The target is Nucleotidyltransferase.
Target sequence: MFKQEVQNQIQQHYDKLISLGYNVVGVFLYGSQNYELDYSGSDVDSKAIILPTLNDIVFNRQPVSTTLDMGNGCLCDVKDIRKMFECFKKQNINFVELLFTQYYILNPIYEELFAPMLDNAEKIARYNNYASVNCMCGMAFEKYKALTYPYPSIVDKIEKYGCDPKQLHHILRLKDFIERYCNGESYRTILIPKNKDMLLDIKSNYHYELEYSKNLAKETCEWIKQYKQEYMENNPLEINTEAKDVMEKVMTNLITFSIKNEVCRNE
Starting binder: MKIWYIGRNPEGRPMNREDYKEHNEDFLEYQRPFMSDEEYEDLKKFVDDFHEQLDYDDDDLDDDDYFDYYR

This is the structural model for those sequences.
Amino acid sequence: MFKQEVQNQIQQHYDKLISLGYNVVGVFLYGSQNYELDYSGSDVDSKAIILPTLNDIVFNRQPVSTTLDMGNGCLCDVKDIRKMFECFKKQNINFVELLFTQYYILNPIYEELFAPMLDNAEKIARYNNYASVNCMCGMAFEKYKALTYPYPSIVDKIEKYGCDPKQLHHILRLKDFIERYCNGESYRTILIPKNKDMLLDIKSNYHYELEYSKNLAKETCEWIKQYKQEYMENNPLEINTEAKDVMEKVMTNLITFSIKNEVCRNE
Amino acid sequence: MKIWYIGRNPEGRPMNREDYKEHNEDFLEYQRPFMSDEEYEDLKKFVDDFHEQLDYDDDDLDDDDYFDYYR
Repeated sequence: MFKQEVQNQIQQHYDKLISLGYNVVGVFLYGSQNYELDYSGSDVDSKAIILPTLNDIVFNRQPVSTTLDMGNGCLCDVKDIRKMFECFKKQNINFVELLFTQYYILNPIYEELFAPMLDNAEKIARYNNYASVNCMCGMAFEKYKALTYPYPSIVDKIEKYGCDPKQLHHILRLKDFIERYCNGESYRTILIPKNKDMLLDIKSNYHYELEYSKNLAKETCEWIKQYKQEYMENNPLEINTEAKDVMEKVMTNLITFSIKNEVCRNE
Repeated sequence: MKIWYIGRNPEGRPMNREDYKEHNEDFLEYQRPFMSDEEYEDLKKFVDDFHEQLDYDDDDLDDDDYFDYYR
């Protein structure tokens, strides 16, 4: 069911970026609301795609990549299109999901030029099958280390539970994801995990024994690693050149259009 | 002692391949007193196998998981 209050917050994120002077292509909901893993009080977070200026390109300035506080615990990850599209090409699932959210705002002047990204979302999600499974496996490994290592942001969880339950949640989600990805299910379908009831329970009502959690996380990561290895041994590297062409044309057309407008305004 | 952050460090610099290797060694050293010799060797093999498999790219994509660690 469409939640107007979520869309209203995405609009607020967009309006704030415009007021700060960003050249916004669009703002897209990111996170648990896209997976049916949200609960009462879940944050509304977003990622935004912006365009570089002529000077940014001519003087080879570092592409913008920053996280902004939108208020009430909500964040917006703002990235230059050049950086954002590298994230798509590396098949990071946290970025590819943006193309599937029902909660987004496009700047009207860029909407038609951006539309091919949304129209080809499934092809882009499978742009590079090896990059995709490598990303999922690497994410699981990073979550495994974060389960019990006292990173500054989770020290309180380590003291309370001996681990950070959200990392176990993420590892189990990645198992569901990689298995269904490799079996060929549509990306739109796999974004909704089959084990969502268990995943919600871990996040909202953690009750596992520490050693059980550690063993489950390790076993799941070992399964993911082995699954990725077998997949890559039994399936060739596949690069979707149509998806690559779409991404490159969209970026080129958006930047070209924006720079033409910039130059006309400065005259 | 280095302070490790999940994903991007607080100054926005990504972990490179050398930082990942060093972090993995610190992780293993941290875990050592909590397990038997056999358990430790299994963990070390697991960590080393992952490190060998990961395609460490100098491109700045590791900070892209930054949101997840605050959530």
Both the structures and the outcomes below are computed, not measured: each call on binding comes from how a structure prediction model rates the modelled interface.

Round 1 is L43H. L43 sits on the binder's helix 2, where its greasy side chain rests against the target's Y144. The predicted effect is strongly negative, and the current lead stays as it is. The model no longer settles on a reliable placement, so there are no new contacts to read. A likely factor is that histidine is more polar than leucine and suits this greasy contact less well.

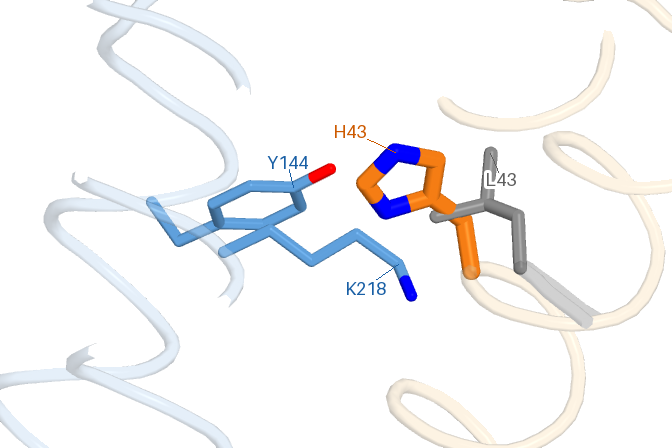
Close-up of L43H laid onto the earlier design's pose, with the old side chain gray, the new one orange and the target's Y144 and K218 blue. The close-ups each come from a single predicted structure, whose polar contacts are dashed; the text counts only contacts that most of the models share.

Round 2 combines N24Y + F46Y. On helix 1, N24 touches the target's F141 and hydrogen-bonds to K145; on helix 2, F46 packs against F141, Y144, C221 and E222. The pair is predicted to be neutral, so neither substitution is carried forward. Y24 keeps F141, adds packing on K145 and hydrogen-bonds to E142, while Y46 keeps everything but C221. Tyrosine is still aromatic, which probably explains why so much of the packing survives.

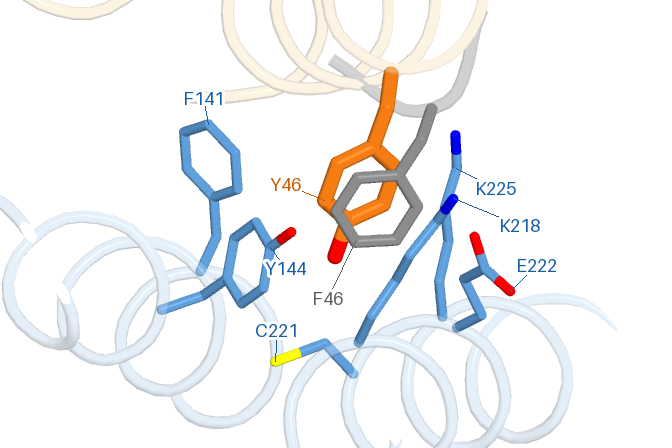
Close-up of F46Y, with the target's F141, Y144, K218, C221, E222 and K225.

Round 3 is N24H + F27Y + L43R. N24 and L43 have the contacts already described, and F27, on helix 1, packs against the target's Y144, K145 and Y149. Predicted binding is about unchanged, and the lead stays. The binder adopts a different pose, though: H24 and R43 both engage E142, R43 through a salt bridge, and Y27 moves to G138. Arginine's positive charge suits E142, which may offset the lost leucine packing.

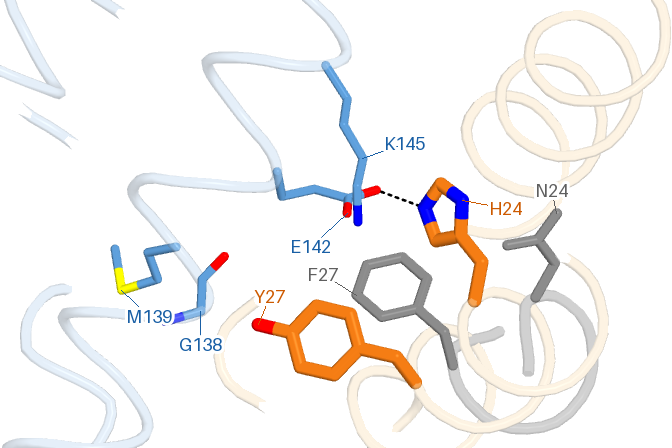
Close-up of F27Y and N24H, the old binder laid onto the new pose, with the target's G138, M139, E142 and K145.

Round 4 is F27Y + Y66F. F27 packs as before, while Y66, in the C-terminal loop, only grazes the target's T67. This pair is predicted to be severely damaging and is dropped. No dependable pose comes back, so the contacts can't say why. F27Y also featured in the neutral round 3, so it isn't always harmful, and the blame can't be split here.

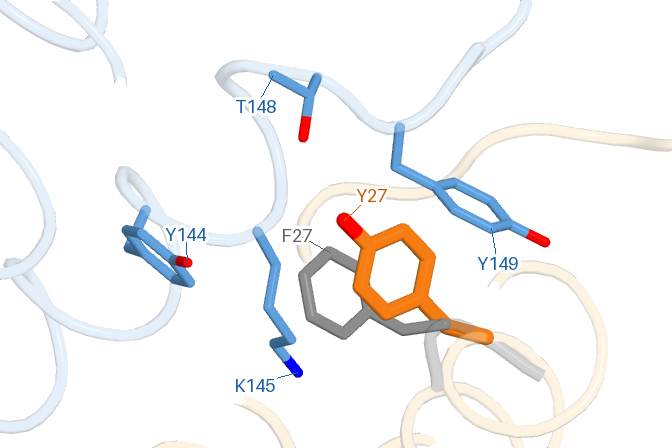
Close-up of F27Y laid onto the earlier design's pose, with the target's Y144, K145, T148 and Y149.

Round 5 is R8N + F46Y. R8, in the N-terminal loop, has no stable contact with the target; F46 holds its helix 2 packing. Predicted binding is far weaker, and the lead is unchanged. The placement is again unreliable. F46Y was tolerated alongside N24Y, so suspicion leans towards R8N or the combination, but nothing R8 touches explains it.

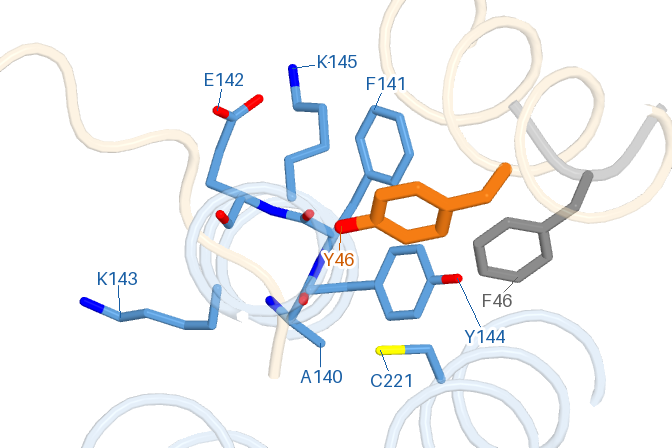
Close-up of F46Y laid onto the earlier design's pose, with the target's A140, F141, E142, K143, Y144, K145 and C221.

Round 6 tests F27L alone, at the helix 1 position facing the target's Y144, K145 and Y149. It is predicted to be highly deleterious, and F27 stays. The model finds no trustworthy pose. Leucine is greasy but not aromatic, so the loss of the ring beside Y144 and Y149 is a reasonable suspect.

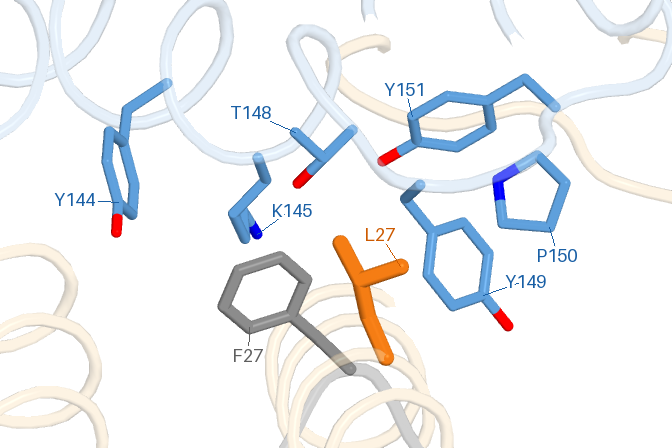
Close-up of F27L laid onto the earlier design's pose, with the target's Y144, K145, T148, Y149, P150 and Y151.

Round 7 is Y30T, further along helix 1, where Y30 packs on the target's Y149 and P150. The substitution is predicted to diminish binding, and the lead keeps Y30. The pose is uncertain once more. Threonine is much smaller and has no ring, so it probably can't cover these two residues as tyrosine does.

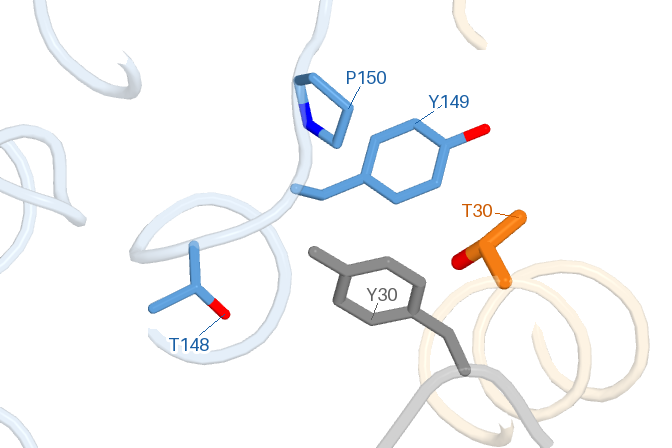
Close-up of Y30T, with the target's T148, Y149 and P150.

Round 8 is Y30W + F50L. Y30 covers Y149 and P150, and F50, on helix 2, packs against the target's C137, F141, C221 and K225. Predicted binding is weaker, so both revert. With no firm pose, the two can't be separated. Tryptophan keeps an aromatic ring at 30 but is bulkier, and leucine removes the ring at 50; either could contribute.

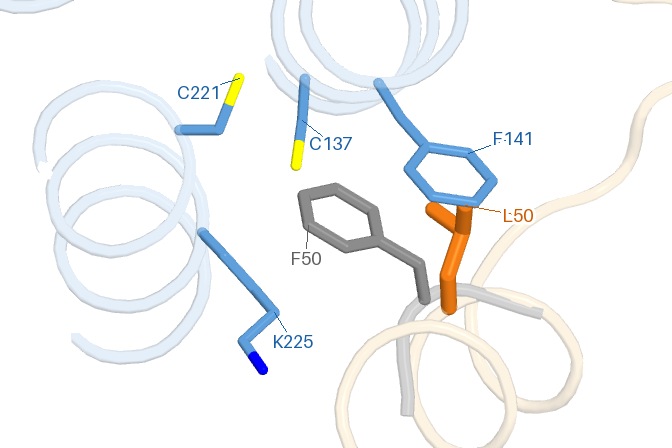
Close-up of F50L laid onto the earlier design's pose, with the target's C137, F141, C221 and K225.

Round 9 is D59Y. D59 lies in the acidic loop after helix 2 and forms a salt bridge with the target's K90. The substitution is predicted to boost binding strongly, and D59Y joins the current lead. Surprisingly, Y59 itself hardly meets K90. The pose shifts, D42 gains a salt bridge with K218, and the backbone of D60 hydrogen-bonds to N92. Those gains may help, but they don't clearly account for such a large effect.

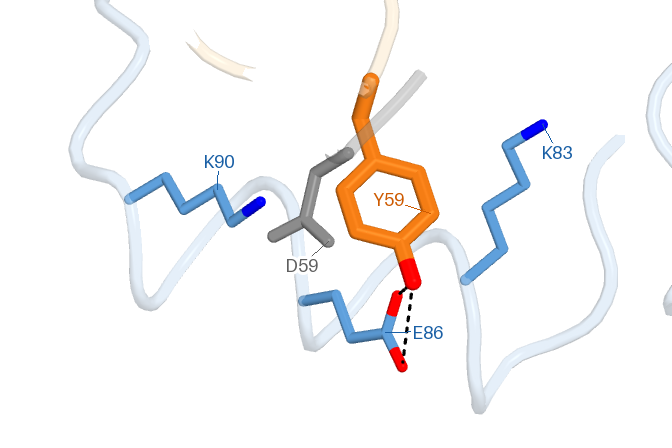
Close-up of D59Y, the old binder laid onto the new pose, with the target's K83, E86 and K90.

Round 10 is H23F + D68E + R71K. In the new lead, H23 on helix 1 packs on the target's K145, Y149 and Y151 and hydrogen-bonds to Y151; D68 hydrogen-bonds to S153; R71 makes salt bridges with D43 and D45. Together the three are predicted to be beneficial, and all are carried forward. F23 keeps the same three packing partners, whereas E68 and K71 lose steady contact. An aromatic, nonpolar side chain plausibly suits Y149 and Y151, but no variant isolates H23F.

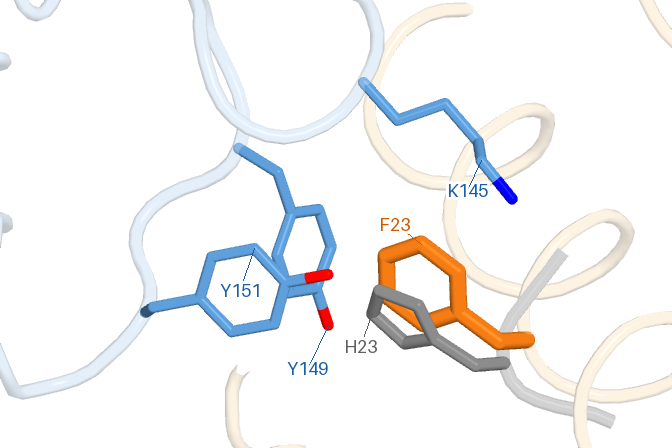
Close-up of H23F, with the target's K145, Y149 and Y151.

Round 11 is Q31H, at the end of helix 1, where Q31 hydrogen-bonds to the target's T148. It is predicted to be tolerated with no real change, so Q31 remains. H31 keeps the hydrogen bond and adds some packing on T148. Both side chains are polar, which fits the flat result.

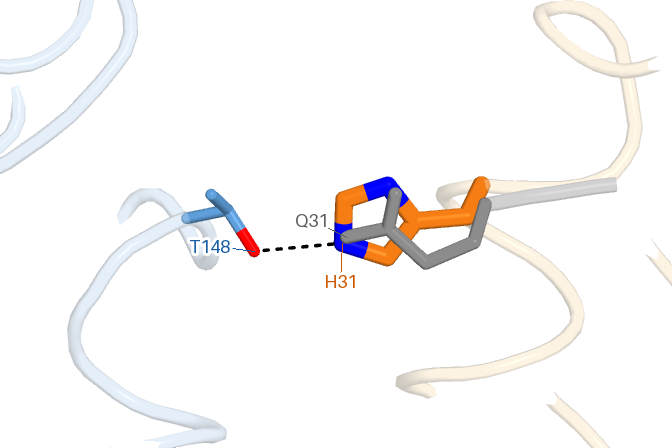
Close-up of Q31H, with the target's T148.

Round 12 is Q53S + D58K. Q53, on helix 2, packs on the target's K225 and hydrogen-bonds to Q229; D58, in the acidic loop, touches A131. The pair is predicted to be advantageous and becomes part of the lead. S53 still packs on K225, and its backbone now hydrogen-bonds to K228. K58 finds no steady partner, but neighboring Y59 now packs on A131 and N134. Swapping an acid for a lysine may ease repulsion within the crowded acidic loop, though the credit can't be divided.

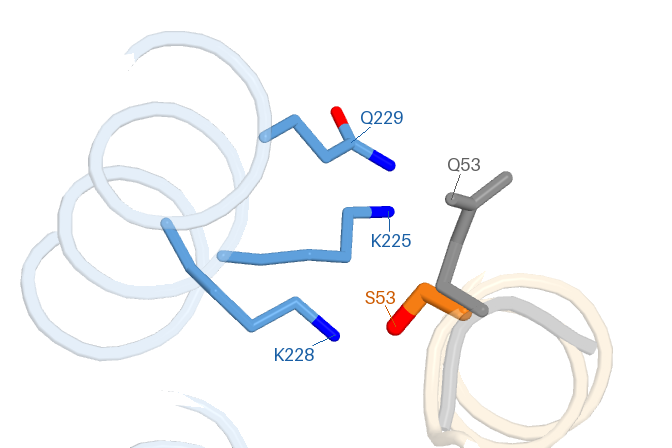
Close-up of Q53S, with the target's K225, K228 and Q229.

Round 13 is I6R + Q31H. I6, in the N-terminal loop, packs on the target's Y151, and Q31 bonds to T148. The predicted effect is neutral, and neither is kept. R6 retains Y151, adds A146 and hydrogen-bonds to Q167, but sits near K143, which is also positive. That mix of gain and repulsion may cancel out; elsewhere, D64 loses its salt bridge with K83.

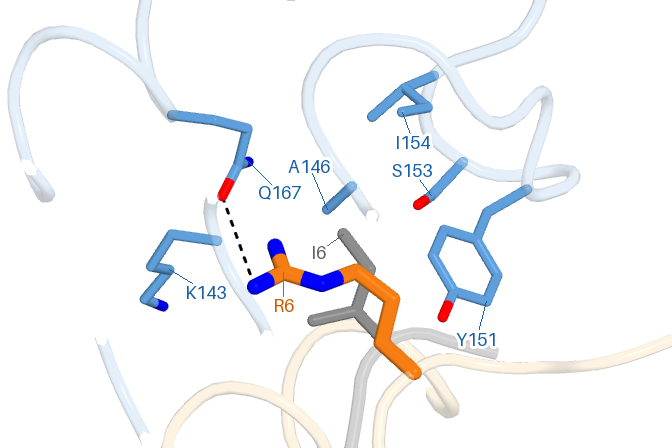
Close-up of I6R, with the target's K143, A146, Y151, S153, I154 and Q167.

Round 14 is F50M, at the helix 2 position packed on C137, F141, C221 and K225. Predicted binding is essentially level, and F50 stays. M50 holds on to F141 and K225 but gives up both cysteines. Methionine is also large and nonpolar, which likely makes it an acceptable stand-in.

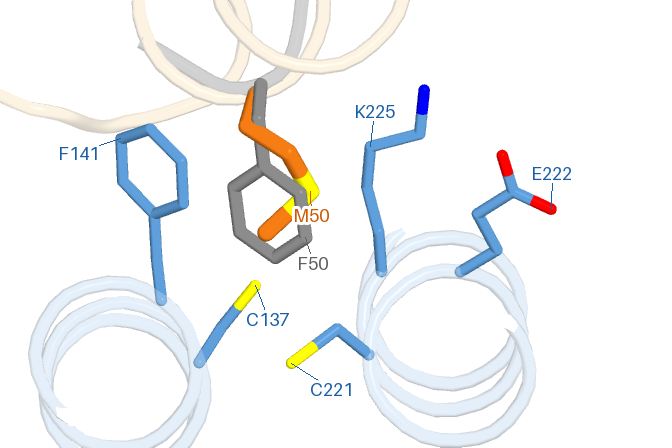
Close-up of F50M, with the target's C137, F141, C221, E222 and K225.

Round 15 is I6R + F27Y + Q31H. I6 packs on Y151, F27 on K145 and Y149, and Q31 bonds to T148. The trio is predicted to be neutral, and the lead is unchanged. Y27 keeps both of F27's partners, as expected of another aromatic. R6 again reaches Y151 and Q167 with K143 close by, and H31 keeps T148.

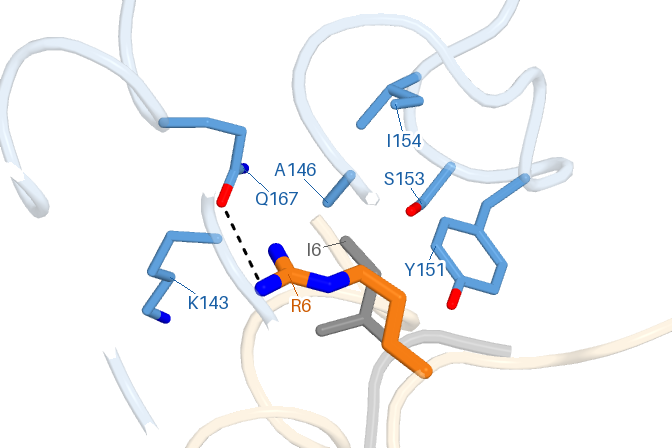
Close-up of I6R, with the target's K143, A146, Y151, S153, I154 and Q167.

The overall best is therefore the round 12 design, which carries H23F, Q53S, D58K, D59Y, D68E and R71K and is predicted to bind far more strongly than the start.
Final binder: MKIWYIGRNPEGRPMNREDYKEFNEDFLEYQRPFMSDEEYEDLKKFVDDFHESLDYDKYDLDDDDYFEYYK

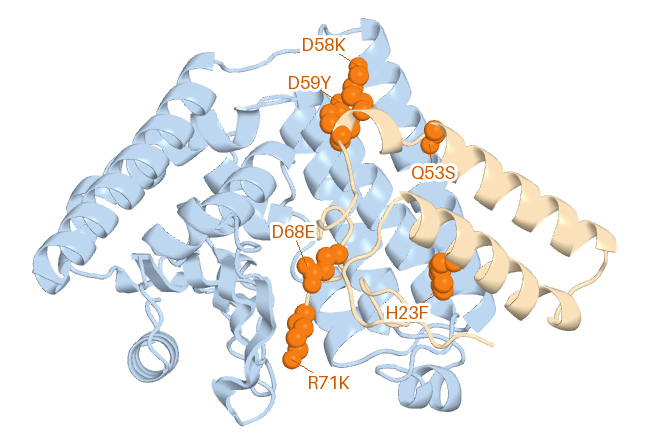
The whole final complex, target pale blue and binder pale orange, with the side chains that differ from the start as orange spheres.

So what does this target want? The predictions favor an aromatic face on helix 1: F23, F27 and Y30 against the target's K145, Y149, P150 and Y151. At 27, leucine is strongly disfavored, while tyrosine is tolerated in two combinations and fails in a third. At 30, avoid threonine; tryptophan is unresolved.

Helix 2 favors large, nonpolar side chains at 43, 46 and 50, facing F141, Y144 and C221. Methionine passes at 50, and tyrosine at 46 gives mixed results. At 43, avoid histidine; arginine is tolerated only in a combination that changes the pose.

In the acidic loop, Y59 is the clearest predicted gain, and trading D58 for lysine may help too. Keep D64 and D65 in mind, since they pair with the target's K83 and K79, though neither was tested. Positions 6 and 31 look permissive, so they are less promising places to seek improvement.